Biochemist: The target is a DUF3006 domain-containing protein from Gemmiger, possibly just one domain of it: MLCSVDRITPRTVYLEDEEGRTLTVAPDQLAPGVAEGDLVRQESDNLWHTDPAATEARRARIRARLDRLNRKEP

The starting binder is an antibody Fv: VH: EVQLQQSGAELVKPGASVKLSCTASGFDLELYALHWVKQRPEQGLEWIGRINAFLDLTRYDPKFQGKATITADTSSNSAYLQVSSLTSEDTAVYYCARGNRKISVMDYWGQGTSVTVSS VL: DIQMTQTTSSLSASLGDRVTISCRASQDIDGVLNWYQQKPDGTVKLLIYYTDNLDSGVPSRFSGSGSGTDYSLTISNLEQEDVATYFCQQQESRPFTFGGGTKLEIK

Predicted starting complex, target first:
């Protein structure tokens, strides 16, 4: 189940599922490096890890658009 | 260096709309939540809402639903706040602020844009 | 909505003084309270996040404390550059709400 990280507070991490429903987890249930705005999935270690394929696909799409704009030369 | 540069002051008539901009440098705006905050002297500071462009998600204080529209253009590393059906109550300074990705607090603020609604 | 109250709207103190600014929430916010400084030119900076964590570059003379509904910002050894308006803000529940501000002046 894919979720996004809505926000991180000292005692509570707010996740949202694909239907927009809120799930709350403790901060120690996030794998190291997970941040607000990340796409995450709970793995066999019971921690929520960034989904690297989904994350990179979105970042790569954004980077490609910026590169096309920057290649405009006089 | 992280900066948020906001558009210049606006003098507008009641009933019109205004669109304010906030341009990020030193970070990729798409990856961070960007908040908008309204400041009136008698009403204090009011959180308007937040956009996360990477997730294509926008959240509003219900008081601003339908009044304010928050958008982003990742190609220009910019976010926008449109305020519609302007009245004297919309006269304020409007700030954009970045949400820190690790702790979610508004860690960097733009300089503010003054909007004056005058007949 | 969670209402944030700063009962002192303005405060005058001398250089070197210790001042305390209070902030009260209408319900328990579990320490999810931030402090911002707004300089007279309108510049806003984060000072303290989540009750007592100083933001990077903030002088150690600033400190925060509190729990539940009652929070405070303390400025020790007051300096001229501390002339500003100080706002508390809760981030426990949307909409994220601010106190009315406390304007600090040096007499």
């Amino acid at each position: 189940m894919l979720c996004s990280v809505d926000r991180i507070t000292p005692r509570t991490v707010y996740l949202e599922d694909e239907e927009g429903r809120t799930l709350t987890v403790a901060p120690d249930q996030l794998a190291p490096g997970v941040a607000e705005g990340d796409l995450v999935r709970q793995e066999s270690d019971n921690l929520w890890h960034t989904d690297p394929a989904a994350t990179e696909a979105r970042r790569a799409r954004i980077r490609a658009r910026l590169d096309r704009l920057n290649r405009k030369e006089p | 260096e992280v900066q948020l540069q906001q558009s210049g002051a606006e003098l507008v008539k009641p009933g019109a709309s205004v669109k304010l901009s906030c341009t990020a440098s030193g970070f990729d705006l798409e990856l961070y939540a960007l908040h908008w905050v309204k400041q009136r002297p008698e009403q204090g500071l009011e959180w308007i809402g937040r956009i996360n462009a990477f997730l294509d998600l926008t959240r509003y204080d219900p008081k601003f639903q339908g009044k304010a529209t928050i958008t982003a253009d990742t190609s220009s590393n910019s976010a926008y706040l449109q305020v519609s059906s302007l009245t004297s109550e919309d006269t304020a300074v409007y700030y954009c602020a970045r949400g820190n990705r690790k702790i979610s607090v508004m860690d960097y603020w733009g300089q503010g844009t003054s909007v004056t609604v005058s007949s | 909505d969670i209402q944030m109250t700063q009962t002192t709207s303005s405060l005058s103190a001398s250089l070197g003084d210790r001042v305390t600014i209070s902030c009260r929430a209408s319900q328990d916010i579990d320490g999810v309270l931030n402090w911002y400084q707004q300089k007279p030119d309108g510049t806003v900076k984060l000072l303290i996040y989540y009750t007592d964590n100083l933001d990077s570059g903030v002088p150690s003379r600033f400190s925060g404390s509190g729990s539940g509904t009652d929070y405070s910002l303390t400025i020790s050894n007051l300096e001229q550059e501390d002339v500003a308006t100080y706002f508390c803000q809760q981030q426990e529940s949307r909409p994220f709400t601010f106190g009315g501000g406390t304007k600090l002046e040096i007499k």

Where does it sit?

Structural biologist: Across strands and loops carrying D6 to R11, E16 and A35 to L39, beside an arginine-rich helical stretch around R58. All structures and binding effects here are computed, not observed. H: and L: mark the binder's heavy and light chains, each numbered sequentially; unprefixed residues are the target's.

Biochemist: Take H:D28V+H:N100H. H:D28 has no stable contact, and H:N100 grazes E36.

Structural biologist: It is a poorer predicted binder than the start, which remains the incumbent. H:V28 meets R65 and L66 and H:H100 still grazes E36, but H:R101 loses a hydrogen bond to E36's backbone and nears the like-charged R58. That may be the cost, though neither mutation can be singled out.

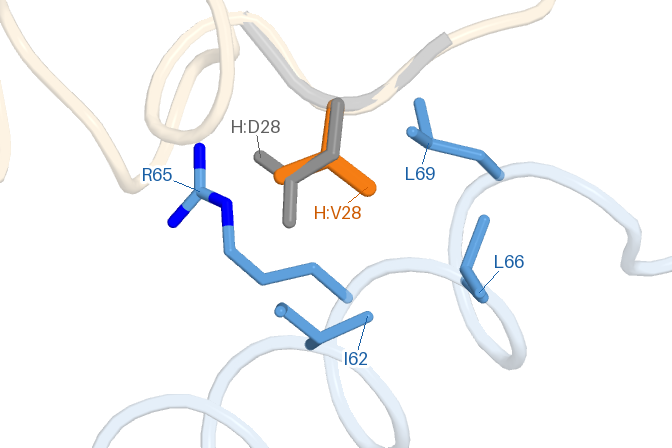
H:D28V near I62, R65 and L66, the old binder laid onto the new pose, with the old side chain gray, the new orange and target residues blue. Only one of the repeated predictions is pictured each time, with dashes for its possible hydrogen bonds; only those that persist from model to model count as bonds in the text.

Biochemist: What about H:K102M, where the lysine brushes I8?

Structural biologist: It is an equivalent predicted binder, so the incumbent stays. Methionine rests against A35 and L:E92 gains a hydrogen bond to Y14, apparently to little effect.

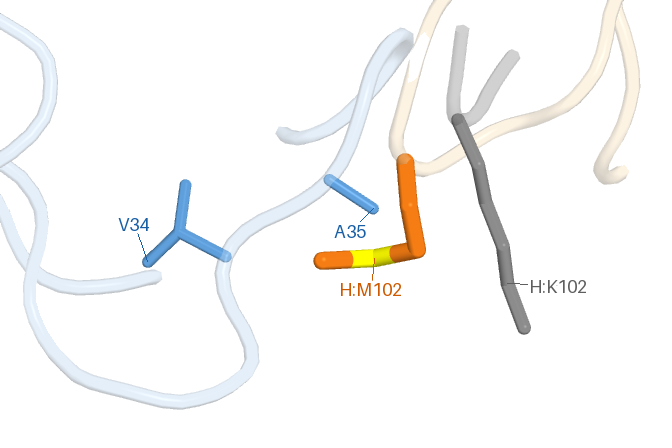
H:K102M beside V34 and A35.

Biochemist: And H:N52Y+L:E92H? H:N52 skims G37, while L:E92's backbone hydrogen-bonds to R7.

Structural biologist: The pair gives a poorer predicted binder. L:H92 keeps that bond, and H:Y52 hydrogen-bonds to E36 and D6's backbone. However, H:R50 loses its E36 salt bridge and H:L55 leaves S4 and G37. The ring may crowd its neighbours, but the histidine could share the blame.

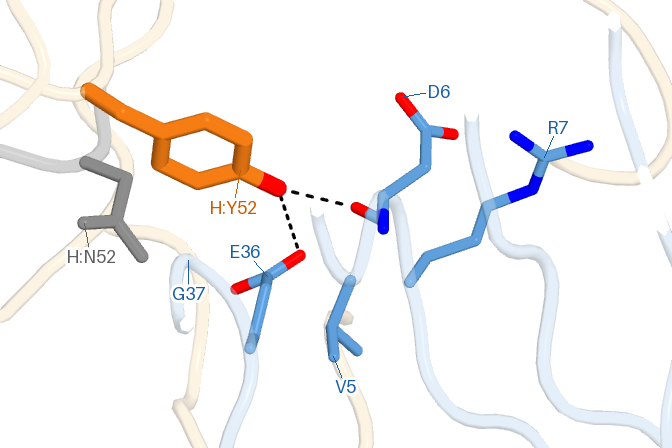
H:N52Y among D6, R7, E36 and G37.

Biochemist: L:R94 forms salt bridges with D6 and E16, close to the like-charged R7. What does L:R94D do?

Structural biologist: It makes a far poorer predicted binder, with no reliable placement on the target. Aspartate would face acidic residues, probably turning attraction into repulsion.

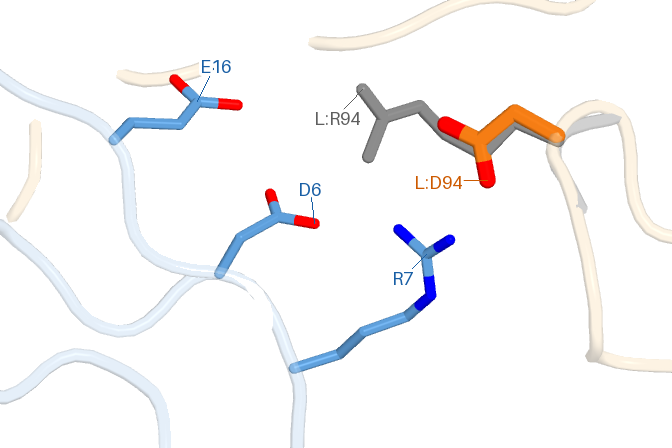
L:R94D laid onto the earlier pose, with D6, R7 and E16.

Biochemist: H:R50 pairs with D6 and E36 and hydrogen-bonds to D6's backbone. How does H:R50H fare?

Structural biologist: This is a much poorer predicted binder, and its pose is uncertain. Histidine is shorter and mostly neutral, so it presumably cannot serve this acidic patch.

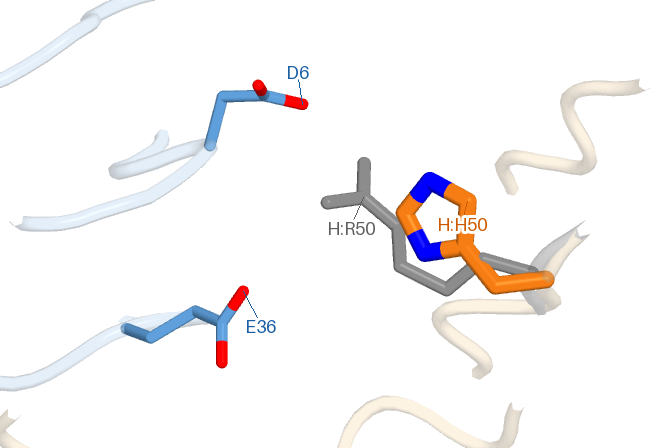
H:R50H laid onto the earlier pose, with D6 and E36.

Biochemist: Consider H:R101Q. The arginine lies against A35, hydrogen-bonds to E36's backbone and forms a salt bridge with D38.

Structural biologist: The result is a poorer predicted binder. Glutamine retains A35 and the backbone-to-backbone bond, but loses D38 and the side-chain bond to E36. New salt bridges from H:E30 to R61 and R65 don't compensate, suggesting that arginine's charged tip matters.

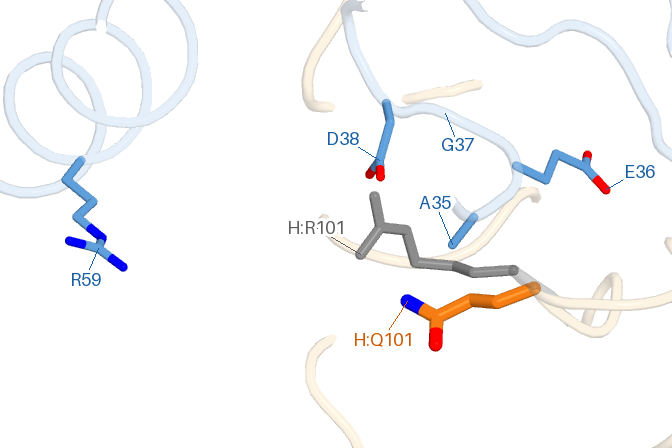
H:R101Q with A35, E36, D38 and R59.

Biochemist: H:S104 sits against R7 and hydrogen-bonds to I8's backbone. What happens with H:S104W?

Structural biologist: That design is a far poorer predicted binder, lacking any dependable pose. Tryptophan removes the hydroxyl and is probably too bulky so near the target's backbone.

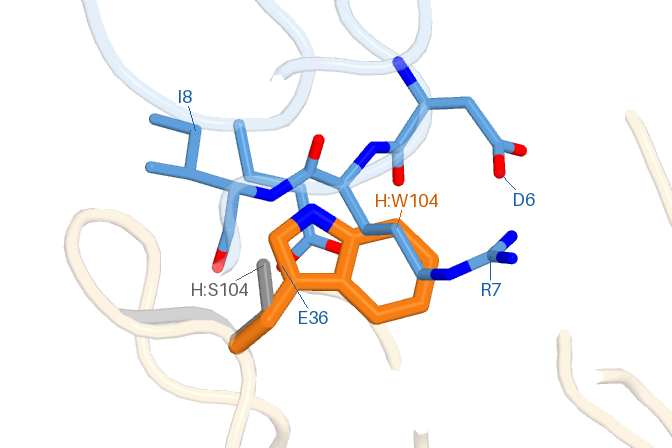
H:S104W laid onto the earlier pose, with R7, I8 and E36.

Biochemist: What of L:Y50H? The tyrosine hydrogen-bonds to I8's backbone and covers T9 and P10.

Structural biologist: It is a better predicted binder and becomes the incumbent. Histidine keeps only P10, while L:E92 gains the Y14 hydrogen bond. That bond also appeared with H:K102M without benefit, so the contacts don't explain the gain.

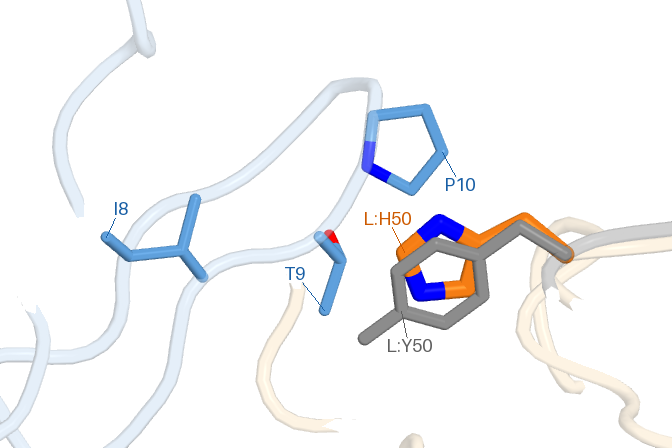
L:Y50H beside I8, T9 and P10.

Biochemist: In this incumbent, H:S104 hydrogen-bonds to E36 as well as I8, still touching R7. What about H:S104Q?

Structural biologist: A far poorer predicted binder results, with no trustworthy pose. Glutamine can hydrogen-bond, but is probably too long for serine's place.

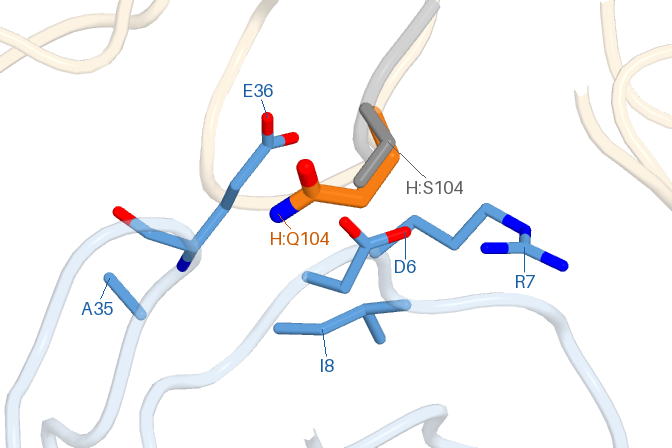
H:S104Q laid onto the earlier pose, with R7, I8 and E36.

Biochemist: And H:S104V, replacing the same contacts?

Structural biologist: It too is a far poorer predicted binder and cannot be placed with confidence. Valine is compact, but branched and without a hydroxyl, so shape and polarity may both count.

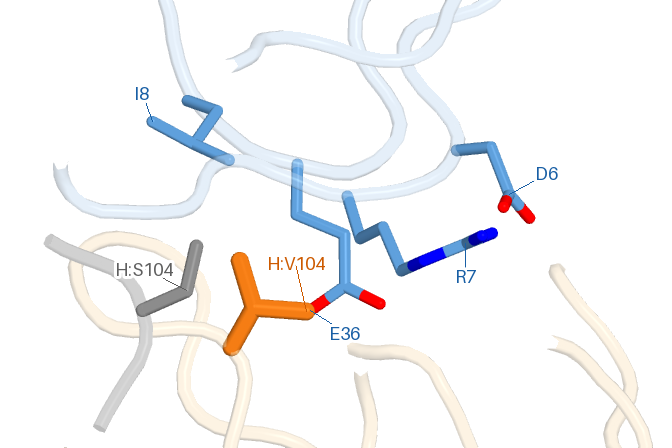
H:S104V with D6, R7, I8 and E36.

Biochemist: How about L:R94Y, at the arginine bridging D6 and E16?

Structural biologist: This better predicted binder takes over as incumbent. Tyrosine hydrogen-bonds to D6 and lies against D6 and R7, while H:R59 gains a salt bridge to D6. It plausibly satisfies the acid without putting positive charge beside R7.

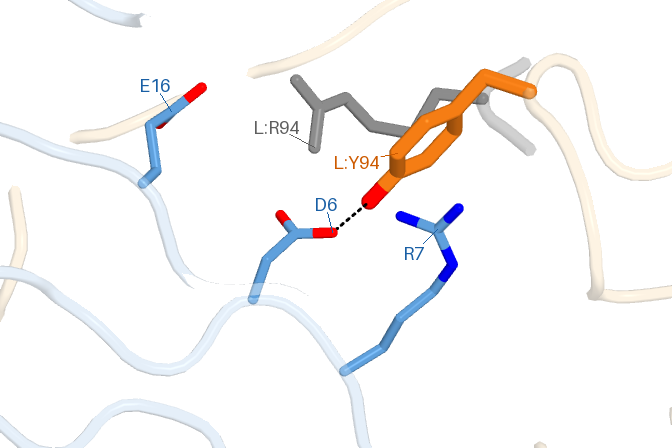
L:R94Y with D6, R7 and E16.

Biochemist: Now H:L31P+H:G99S. Both original residues lightly touch E36, and H:L31 also grazes R59.

Structural biologist: Together they give a better predicted binder, and both carry forward. H:S99 hydrogen-bonds to E36, H:P31 skims E36 and G37, and H:S104 settles against I8, though H:R59 loses D6. The new hydroxyl may help, or proline may stiffen its loop; their effects aren't separated.

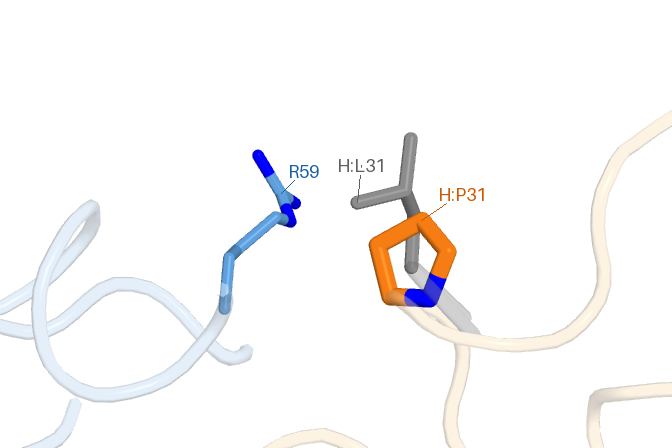
H:L31P near R59.

Biochemist: H:L55 contacts S4, G37 and L39, with a backbone hydrogen bond to R58. What does H:L55S bring?

Structural biologist: A poorer predicted binder. Serine touches only R58, and H:F54 loses L39 and its own backbone bond to R58. Despite a new salt bridge from H:D56 to R65, this patch seems to need leucine's nonpolar bulk.

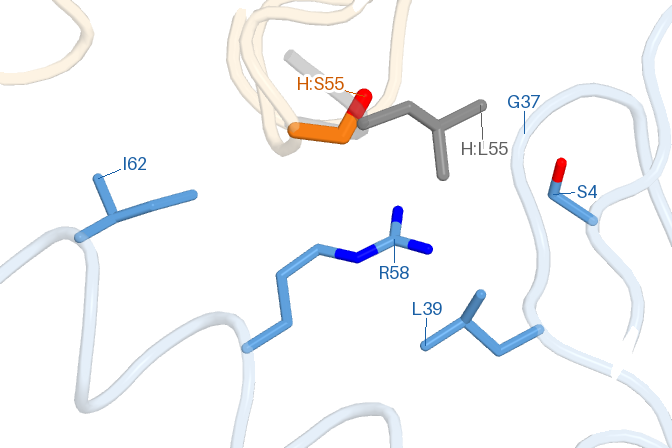
H:L55S with S4, G37, L39 and R58.

Biochemist: And H:R50K? Here the arginine engages D6's side chain and backbone.

Structural biologist: It is a comparable predicted binder, leaving the incumbent in place. Lysine keeps the salt bridge but drops the backbone bond. Alongside the histidine result, this suggests that a long, positive side chain is what counts.

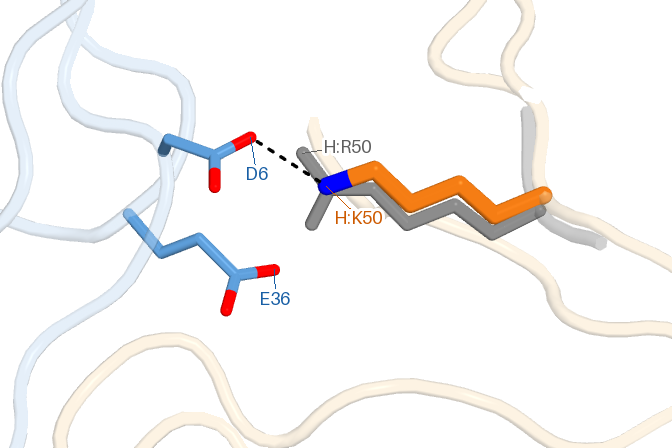
H:R50K with D6 and E36.

Biochemist: Take H:D56P+H:S104A. H:D56 grazes R58; H:S104 nestles against R7 and I8, hydrogen-bonding to I8 and E36.

Structural biologist: The combination is a far poorer predicted binder. Proline makes no lasting contact, alanine merely touches E36, and H:E30 and H:F54 lose R59. The missing hydroxyl fits the other H:S104 results, but proline could also distort its loop.

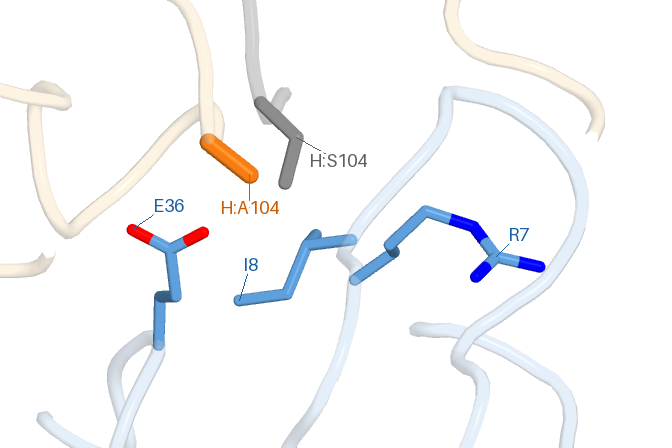
H:S104A with R7, I8 and E36.

Biochemist: What about the reversion L:Y94R? The tyrosine lies against D6 and R7 and hydrogen-bonds to D6.

Structural biologist: It is about as good a predicted binder, so the incumbent keeps tyrosine. Arginine regains the D6 and E16 salt bridges, along with its proximity to R7. Tyrosine's earlier advantage may therefore depend on the surrounding sequence.

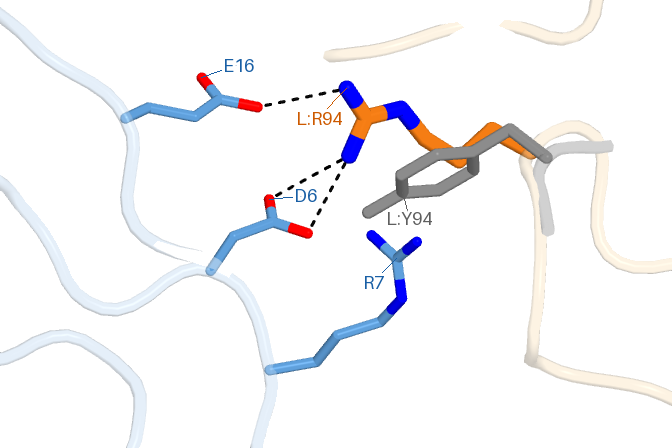
L:Y94R with D6, R7 and E16.

Biochemist: And H:F54G+L:S93Q? H:F54 contacts L39, T55, R58 and R59, with a backbone bond to R58, while L:S93 brushes R7.

Structural biologist: This is a better predicted binder and the new incumbent. H:G54 only skims the helix, and L:Q93 still just brushes R7. H:E30 trades its R59 salt bridge for packing against R59 and R63, near the like-charged E56. Removing the ring might let the loops resettle, but the contacts offer no clear explanation, and neither mutation is isolated.

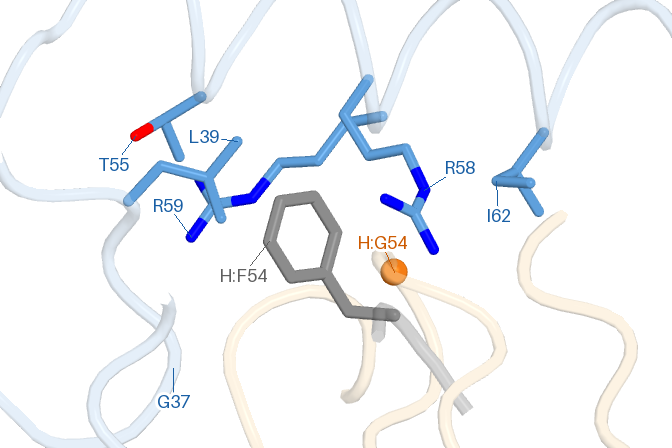
H:F54G with L39, T55, R58, R59 and I62.

Biochemist: Which design is best overall?

Structural biologist: That one, carrying H:L31P+H:F54G+H:G99S+L:Y50H+L:S93Q+L:R94Y. It is a far better predicted binder than the start, with a confidently modelled interface.

Its sequence is: VH: EVQLQQSGAELVKPGASVKLSCTASGFDLEPYALHWVKQRPEQGLEWIGRINAGLDLTRYDPKFQGKATITADTSSNSAYLQVSSLTSEDTAVYYCARSNRKISVMDYWGQGTSVTVSS VL: DIQMTQTTSSLSASLGDRVTISCRASQDIDGVLNWYQQKPDGTVKLLIYHTDNLDSGVPSRFSGSGSGTDYSLTISNLEQEDVATYFCQQQEQYPFTFGGGTKLEIK

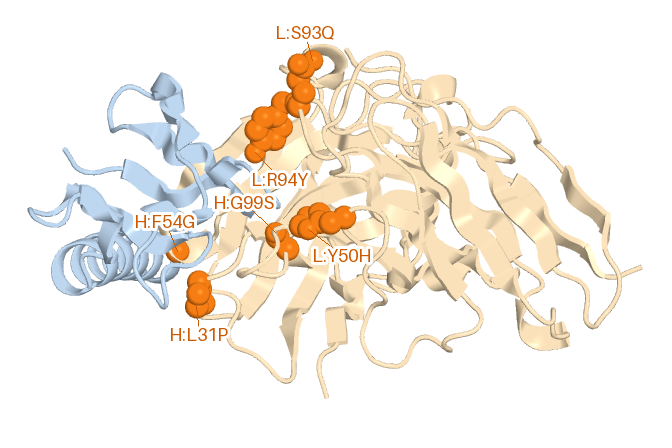
The final complex, target pale blue and binder pale orange, with side chains that differ from the start as orange spheres.

Biochemist: So what does this target want?

Structural biologist: The predictions favor complementing its acidic residues: arginine or lysine at H:50 for D6, arginine at H:101 for D38 and E36's backbone, and tyrosine or arginine at L:94 for D6. They favor serine at H:104, whose small hydroxyl reaches I8 and E36, leucine at H:55 against G37 and L39, and histidine over tyrosine at L:50 beside P10. Proline at H:31 with serine at H:99, and glycine at H:54 with glutamine at L:93, are supported only as pairs.

They argue against aspartate at L:94, histidine at H:50, glutamine at H:101, serine at H:55 and anything larger than serine at H:104. Added contacts are no guarantee, especially when established ones are lost in exchange.